# Tuning a minibinder against a universal stress protein

The target is a universal stress protein from Gammaproteobacteria: MDKILVPVDGSDQSAKAAQWASRLAAQLGASLTLLHVHHVPGSEALGLNSLERSEIDQIERRIAGPSFAKARALMDSSVNAETLVGIGEPADEIVALAKKHGATLIVMGTRGQSLAREILLGSVSEKVIRHAHCAVTVVR

The starting design is a 64-residue minibinder: MSDYRAIVEFLDEDGGEVILVLPGPRVSKEELTRRAERYLRAHARAVFGVSIDELPYEFRIEER

A model of the two together, with the target as the first chain:
Amino acid sequence: MDKILVPVDGSDQSAKAAQWASRLAAQLGASLTLLHVHHVPGSEALGLNSLERSEIDQIERRIAGPSFAKARALMDSSVNAETLVGIGEPADEIVALAKKHGATLIVMGTRGQSLAREILLGSVSEKVIRHAHCAVTVVR
Amino acid sequence: MSDYRAIVEFLDEDGGEVILVLPGPRVSKEELTRRAERYLRAHARAVFGVSIDELPYEFRIEER
Repeated sequence: MDKILVPVDGSDQSAKAAQWASRLAAQLGASLTLLHVHHVPGSEALGLNSLERSEIDQIERRIAGPSFAKARALMDSSVNAETLVGIGEPADEIVALAKKHGATLIVMGTRGQSLAREILLGSVSEKVIRHAHCAVTVVR
Repeated sequence: MSDYRAIVEFLDEDGGEVILVLPGPRVSKEELTRRAERYLRAHARAVFGVSIDELPYEFRIEER
């Protein structure tokens, strides 16, 4: 069974990617997981082991929740997405969690793709494409 | 055996570009083509309600 992972960050492009992924999940009979990576530079990530559970829960609710909600607003209503939160460098976390959770496809949006029809992939999507072990769809 | 990837490019219903990239380590070009076609067919039906024969797309395989 296909497992689709969709990184979301609250942007319109990540919400469009979730919409695409939900239509595809319905067509493939795939499961879909929304992933939010809270970007924490390496030095702050080392301090995360000292965070209390209530602080981690608040990060999930306050930071990840709006990103999930924006994506769900555009998604196919027949698709029930699970949610997952990662903390760290976005591209690294996306690749690692995709592998850990057995994702067969990553669907993500891009940023800065505007006027010239030339494709400028975001730095996160470029790194994911380069390092992912599974298929990657980029929606613009 | 060289690592390959398949790249499929097409336009969505709003004219936005969609790029599908499949890694192909330890699989033949024929298998990679079959996998790409499976995803492309699903994309075409999910988004456009059409078969892949009706969706303009570009397909290539390249070495990583």

The binder's second strand pairs with the target strand that carries V136 and V138. Its first helix lies against target W20, R23, L24, Q27 and L28, and its first strand also reaches W20. All structures and binding effects here come from computation rather than experiment. Each round alters the incumbent, the best design so far, and is judged against it.

## The paired strand and the helix beside it

What happens with V to D at position 21, in the second strand, and A to V at position 42, in the first helix? The modelled interface deteriorates sharply, leaving no reliable pose. Binder V21 normally rests against target I129 and pairs its backbone with V136, while binder A42 meets target L28. Burying a charge at position 21 is a plausible cause, but the two substitutions cannot be separated.

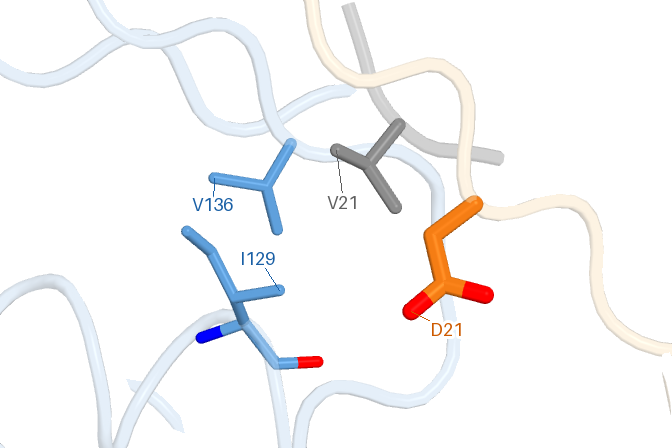
V to D at position 21 near target I129 and V136, with the old side chain gray, the new one orange and target residues blue. Throughout, dashed lines are the polar contacts of just the one model drawn; the text goes by what most predictions agree on, which may be fewer bonds.

How about D to P at position 12, in the first strand, with Y to S at position 39 and R to G at position 45, both helical? Predicted affinity is far lower, and the binder cannot be placed with confidence. In the incumbent, D12 engages target K16 and W20, Y39 hydrogen-bonds to target D2 and T104 while covering L28 and L105, and R45 leans on target Q27. Losing the ring could matter, as could proline and glycine unsettling the fold.

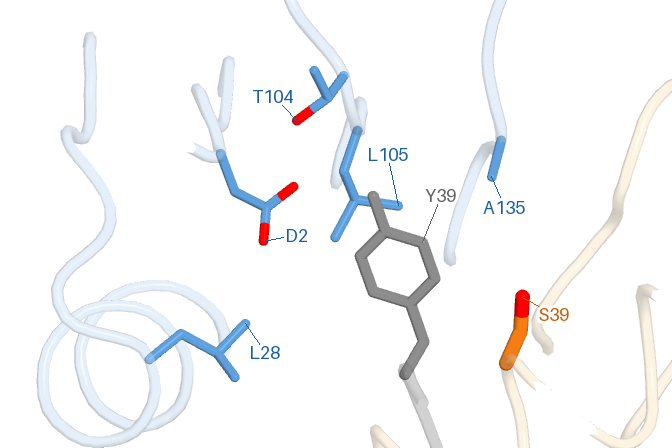
Y to S at position 39, with target D2, L28, T104 and L105.

Does E to D at position 17, in the second strand, make a difference? It is predicted to weaken binding. Binder E17 holds target R140 through a salt bridge and a backbone hydrogen bond. Aspartate keeps the charge on a shorter arm, but without a dependable pose the cause stays uncertain.

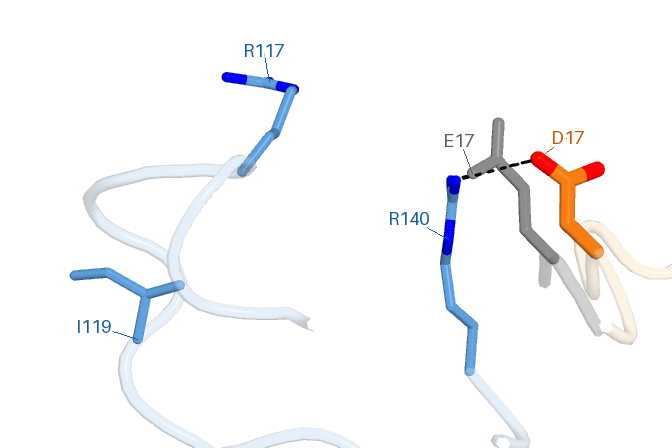
E to D at position 17, with target R117, I119 and R140.

Further along that strand, what does I to Y at position 19 do? The modelled interface deteriorates. Tyrosine retains the contact with target I119 and the backbone bond to V138, and also reaches R140. Elsewhere, binder Y39 leaves target L105, and binder A46 trades target R23 for L24. Perhaps the bulky ring shifts how the helix sits.

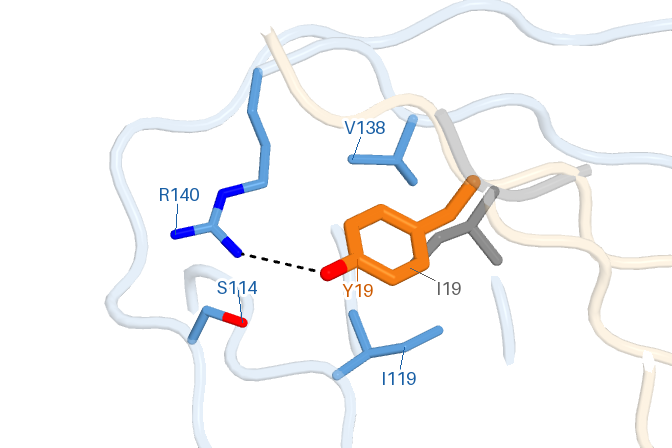
I to Y at position 19, with target I119, V138 and R140.

And A to V at position 46, in the helix? Predicted affinity is essentially unchanged, so the starting design remains the incumbent. Valine keeps target Q27 and exchanges R23 for L24 and L28, while binder R45 loses Q27. The gains and losses seem to cancel.

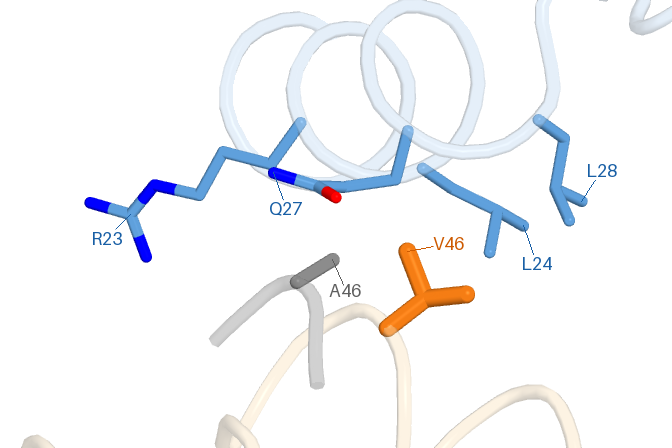
A to V at position 46, with target R23, L24, Q27 and L28.

What if I to L at position 19 accompanies V to M at position 47, in the helix? The pair is predicted to strengthen binding, and both are kept. Leucine preserves the backbone bond to target V138 but packs against L121 instead of I119. The longer, flexible methionine still touches target W20 and extends to R23. Either could provide a closer hydrophobic fit.

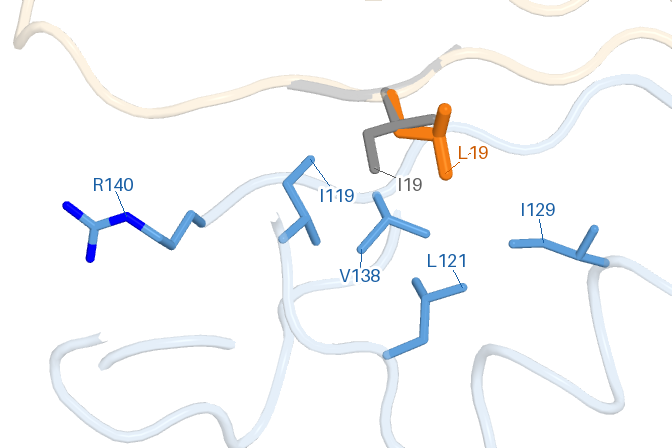
I to L at position 19, with target I119, L121 and V138.

## A loop and the first strand

What comes of R to N at position 26, in a binder loop? The modelled interface improves, and N26 joins the incumbent. Neither side chain has a persistent contact with the target, so the contacts do not explain the gain.

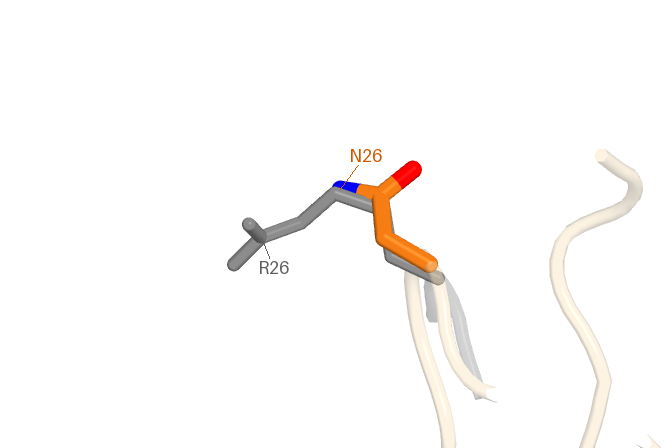
R to N at position 26, with no target residue near enough to draw.

How does R to K at position 5, in the first strand, fare? It is predicted to destabilize the complex. Arginine only grazes target I129, and lysine makes no lasting contact. Yet binder Y39, H43 and A46 lose their respective contacts with target A135, T137 and L24. With the charge unchanged, the cost may be indirect.

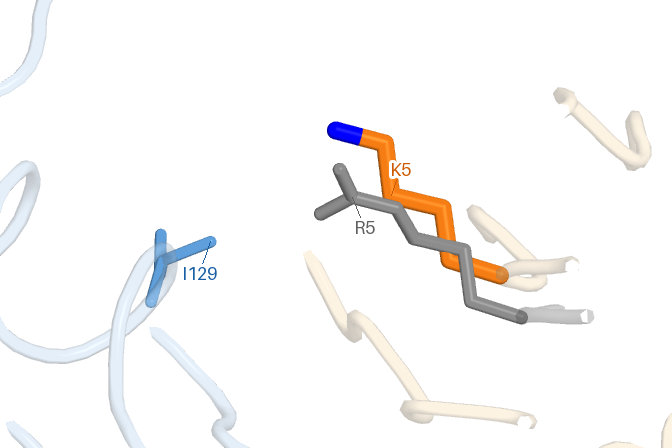
R to K at position 5, with target I129.

## Along the second strand

What follows from V to E at position 18? Predicted affinity is much lower, and no trustworthy pose emerges. Binder V18 lies against target W20, and a carboxylate is probably costly to strip of water and bury beside that ring.

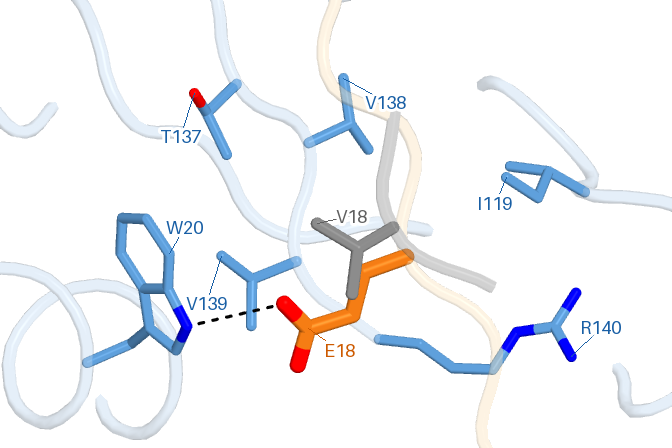
V to E at position 18, with target W20, V138 and V139.

Next door, what about E to P at position 17? This substitution is predicted to stabilize the complex and is carried forward. The salt bridge and backbone hydrogen bond to target R140 disappear, and proline packs against I119 and R140. So that charge pair is dispensable. A rigid, nonpolar ring may suit this spot, which would also fit the poorer showing of the short, charged aspartate.

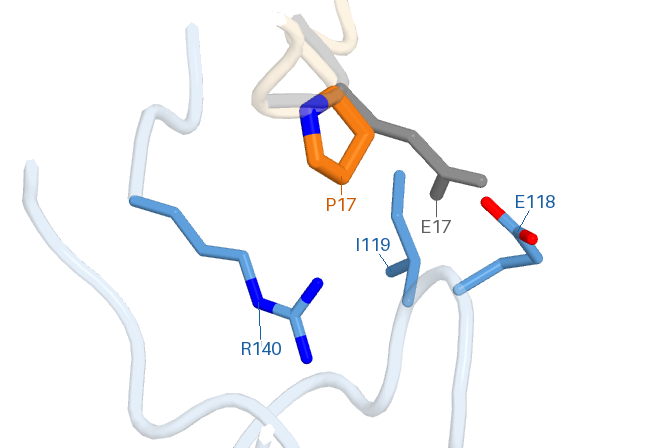
E to P at position 17, with target E118, I119 and R140.

Where does V to N at position 18 lead when combined with R to Y at position 38, in the helix? The modelled interface deteriorates. Binder V18 sits against target W20 and V139, whereas asparagine pairs its backbone with V138 and touches R140, suggesting the strand has slipped. Binder F10 loses target W20, and binder D12 its salt bridge to K16. Tyrosine contacts target L28 and replaces the salt bridge to D2 with a hydrogen bond. Either substitution could be responsible.

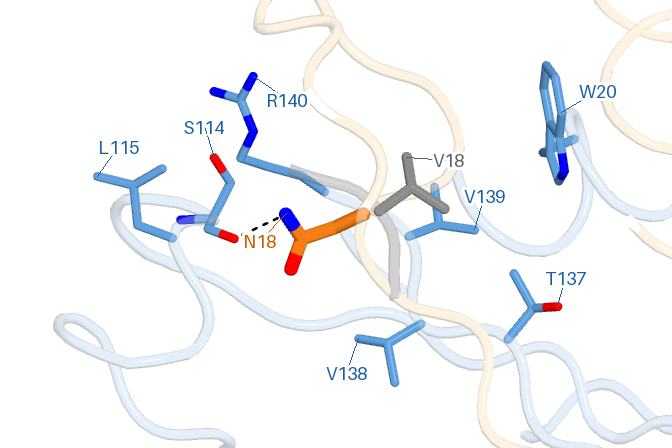
V to N at position 18, with target W20, V138, V139 and R140.

What is the effect of L to M at position 22? Predicted binding holds about level, and the incumbent keeps leucine. Both side chains rest on target A135, and binder Y39 gains packing against target D2. The site apparently accepts either of these similarly sized hydrophobic residues.

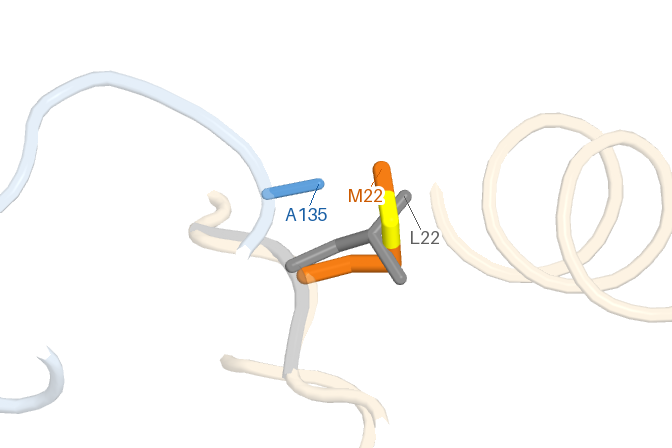
L to M at position 22, with target A135.

## The helix face and its neighboring strands

How does the helix take A to D at position 42? The substitution is predicted to weaken binding. Alanine nestles against target L28, which aspartate scarcely reaches. Binder R38 and D12 lose their salt bridges to target D2 and K16, and binder F10 leaves target W20. New contacts, including a salt bridge from binder D14 to target R23, do not compensate. A charge facing leucine probably pushes the binder into a different position.

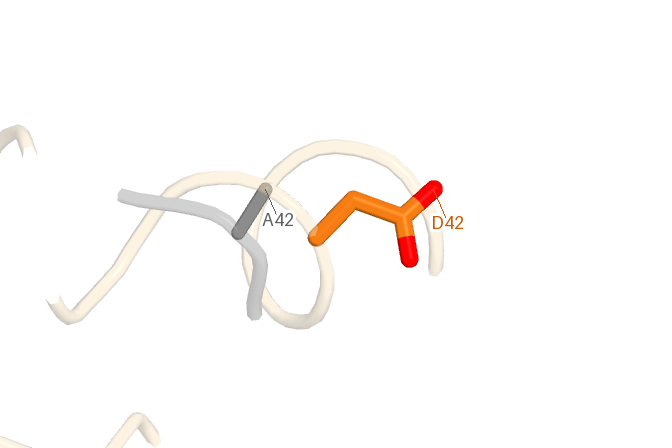
A to D at position 42, with the old binder overlaid on the new pose and no target residue near enough to draw.

What do D to Y at position 12, V to A at position 18 and P to L at position 23, all in strands, do together? They are predicted to destabilize the complex severely. Binder position 12 abandons target K16 and W20 for a backbone hydrogen bond to R140. Position 18 moves from target W20 and V139 to I119, V138 and R140, and position 23 leaves target H133 and C134, merely brushing A132. The apparent slip resembles the one with N18, hinting that valine keeps the strands aligned, though this round cannot isolate it.

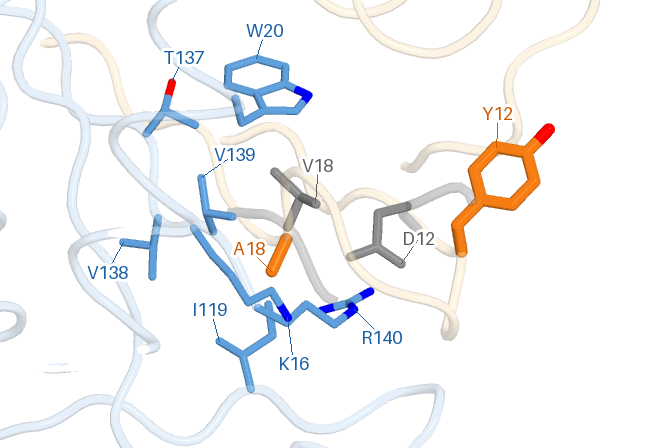
V to A at position 18 and D to Y at position 12, with target K16, W20, V139 and R140.

What about R to Q at position 38 alone? Predicted affinity is lower. Neutral glutamine loses the salt bridge to target D2 and finds no stable partner, while binder Y39 comes off target L28. This suggests that the positive charge matters, consistent with the earlier round involving tyrosine here.

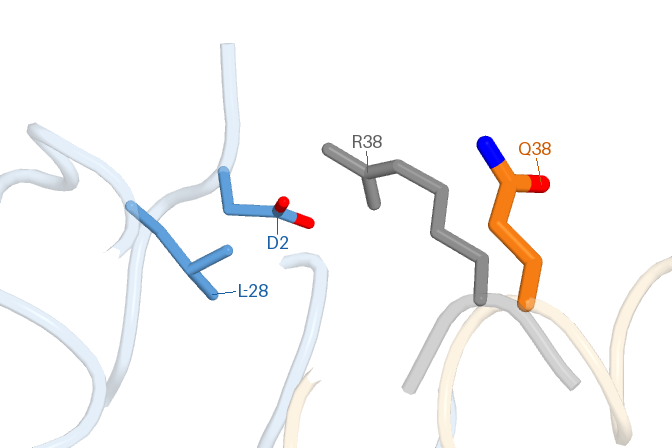
R to Q at position 38, with target D2 and L28.

What results from G to D at position 16, in the second strand, H to Q at position 43, in the helix, and F to M at position 59, in the third strand? The modelled interface improves, and all three enter the incumbent. Aspartate lies against target R140, where glycine had no steady partner. Glutamine retains histidine's packing against target W20 and L24 and its hydrogen bond to T137, and adds a hydrogen bond to W20. Position 59 has no sustained target contact either way. The new contacts may help, but no single substitution can claim the gain.

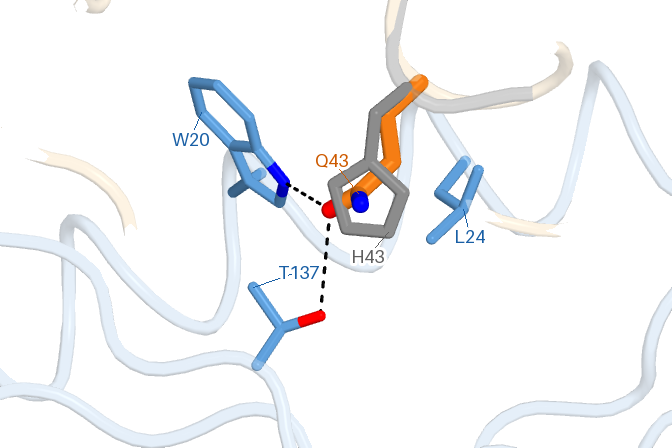
H to Q at position 43, with target W20, L24 and T137.

## The whole interface

The best design overall, with far higher predicted affinity than the start and a confidently modelled interface, is: MSDYRAIVEFLDEDGDPVLLVLPGPNVSKEELTRRAERYLRAQARAMFGVSIDELPYEMRIEER

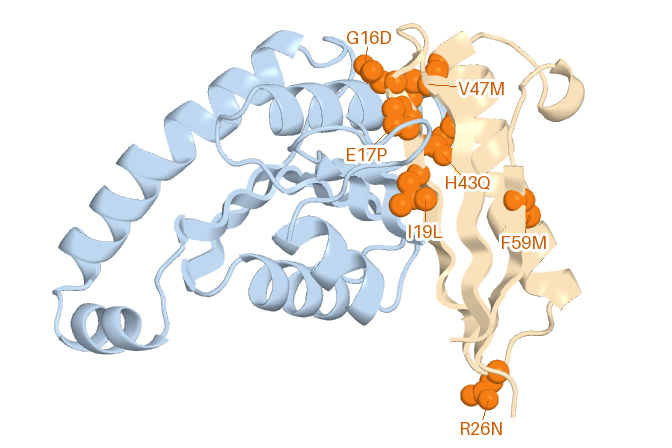
The final complex, with the target pale blue, the binder pale orange and side chains that differ from the start as orange spheres.

The predictions favor a binder strand that pairs with target V138 and V136 through positions 19 and 21 and carries nonpolar side chains. Binder P17 meets target I119, V18 meets W20 and V139, L19 meets L121, V21 meets I129, and P23 meets H133 and C134. At position 22, leucine or methionine serves against target A135.

They also favor surrounding target W20 with binder F10, V18, M47 and the hydrogen-bonding Q43, with a small residue at position 42 against target L28. Binder Y39 combines aromatic packing with hydrogen bonds, and binder R38 and D12 complement the charges of target D2 and K16. Several of these preferences rest on modelled contacts or grouped substitutions alone.

Single substitutions argue against acidic residues at binder positions 18 and 42, aspartate at 17, tyrosine at 19, glutamine at 38 and lysine at 5. Overall, predicted binding benefits from snug nonpolar packing along an aligned strand, with charges kept out of the hydrophobic patches.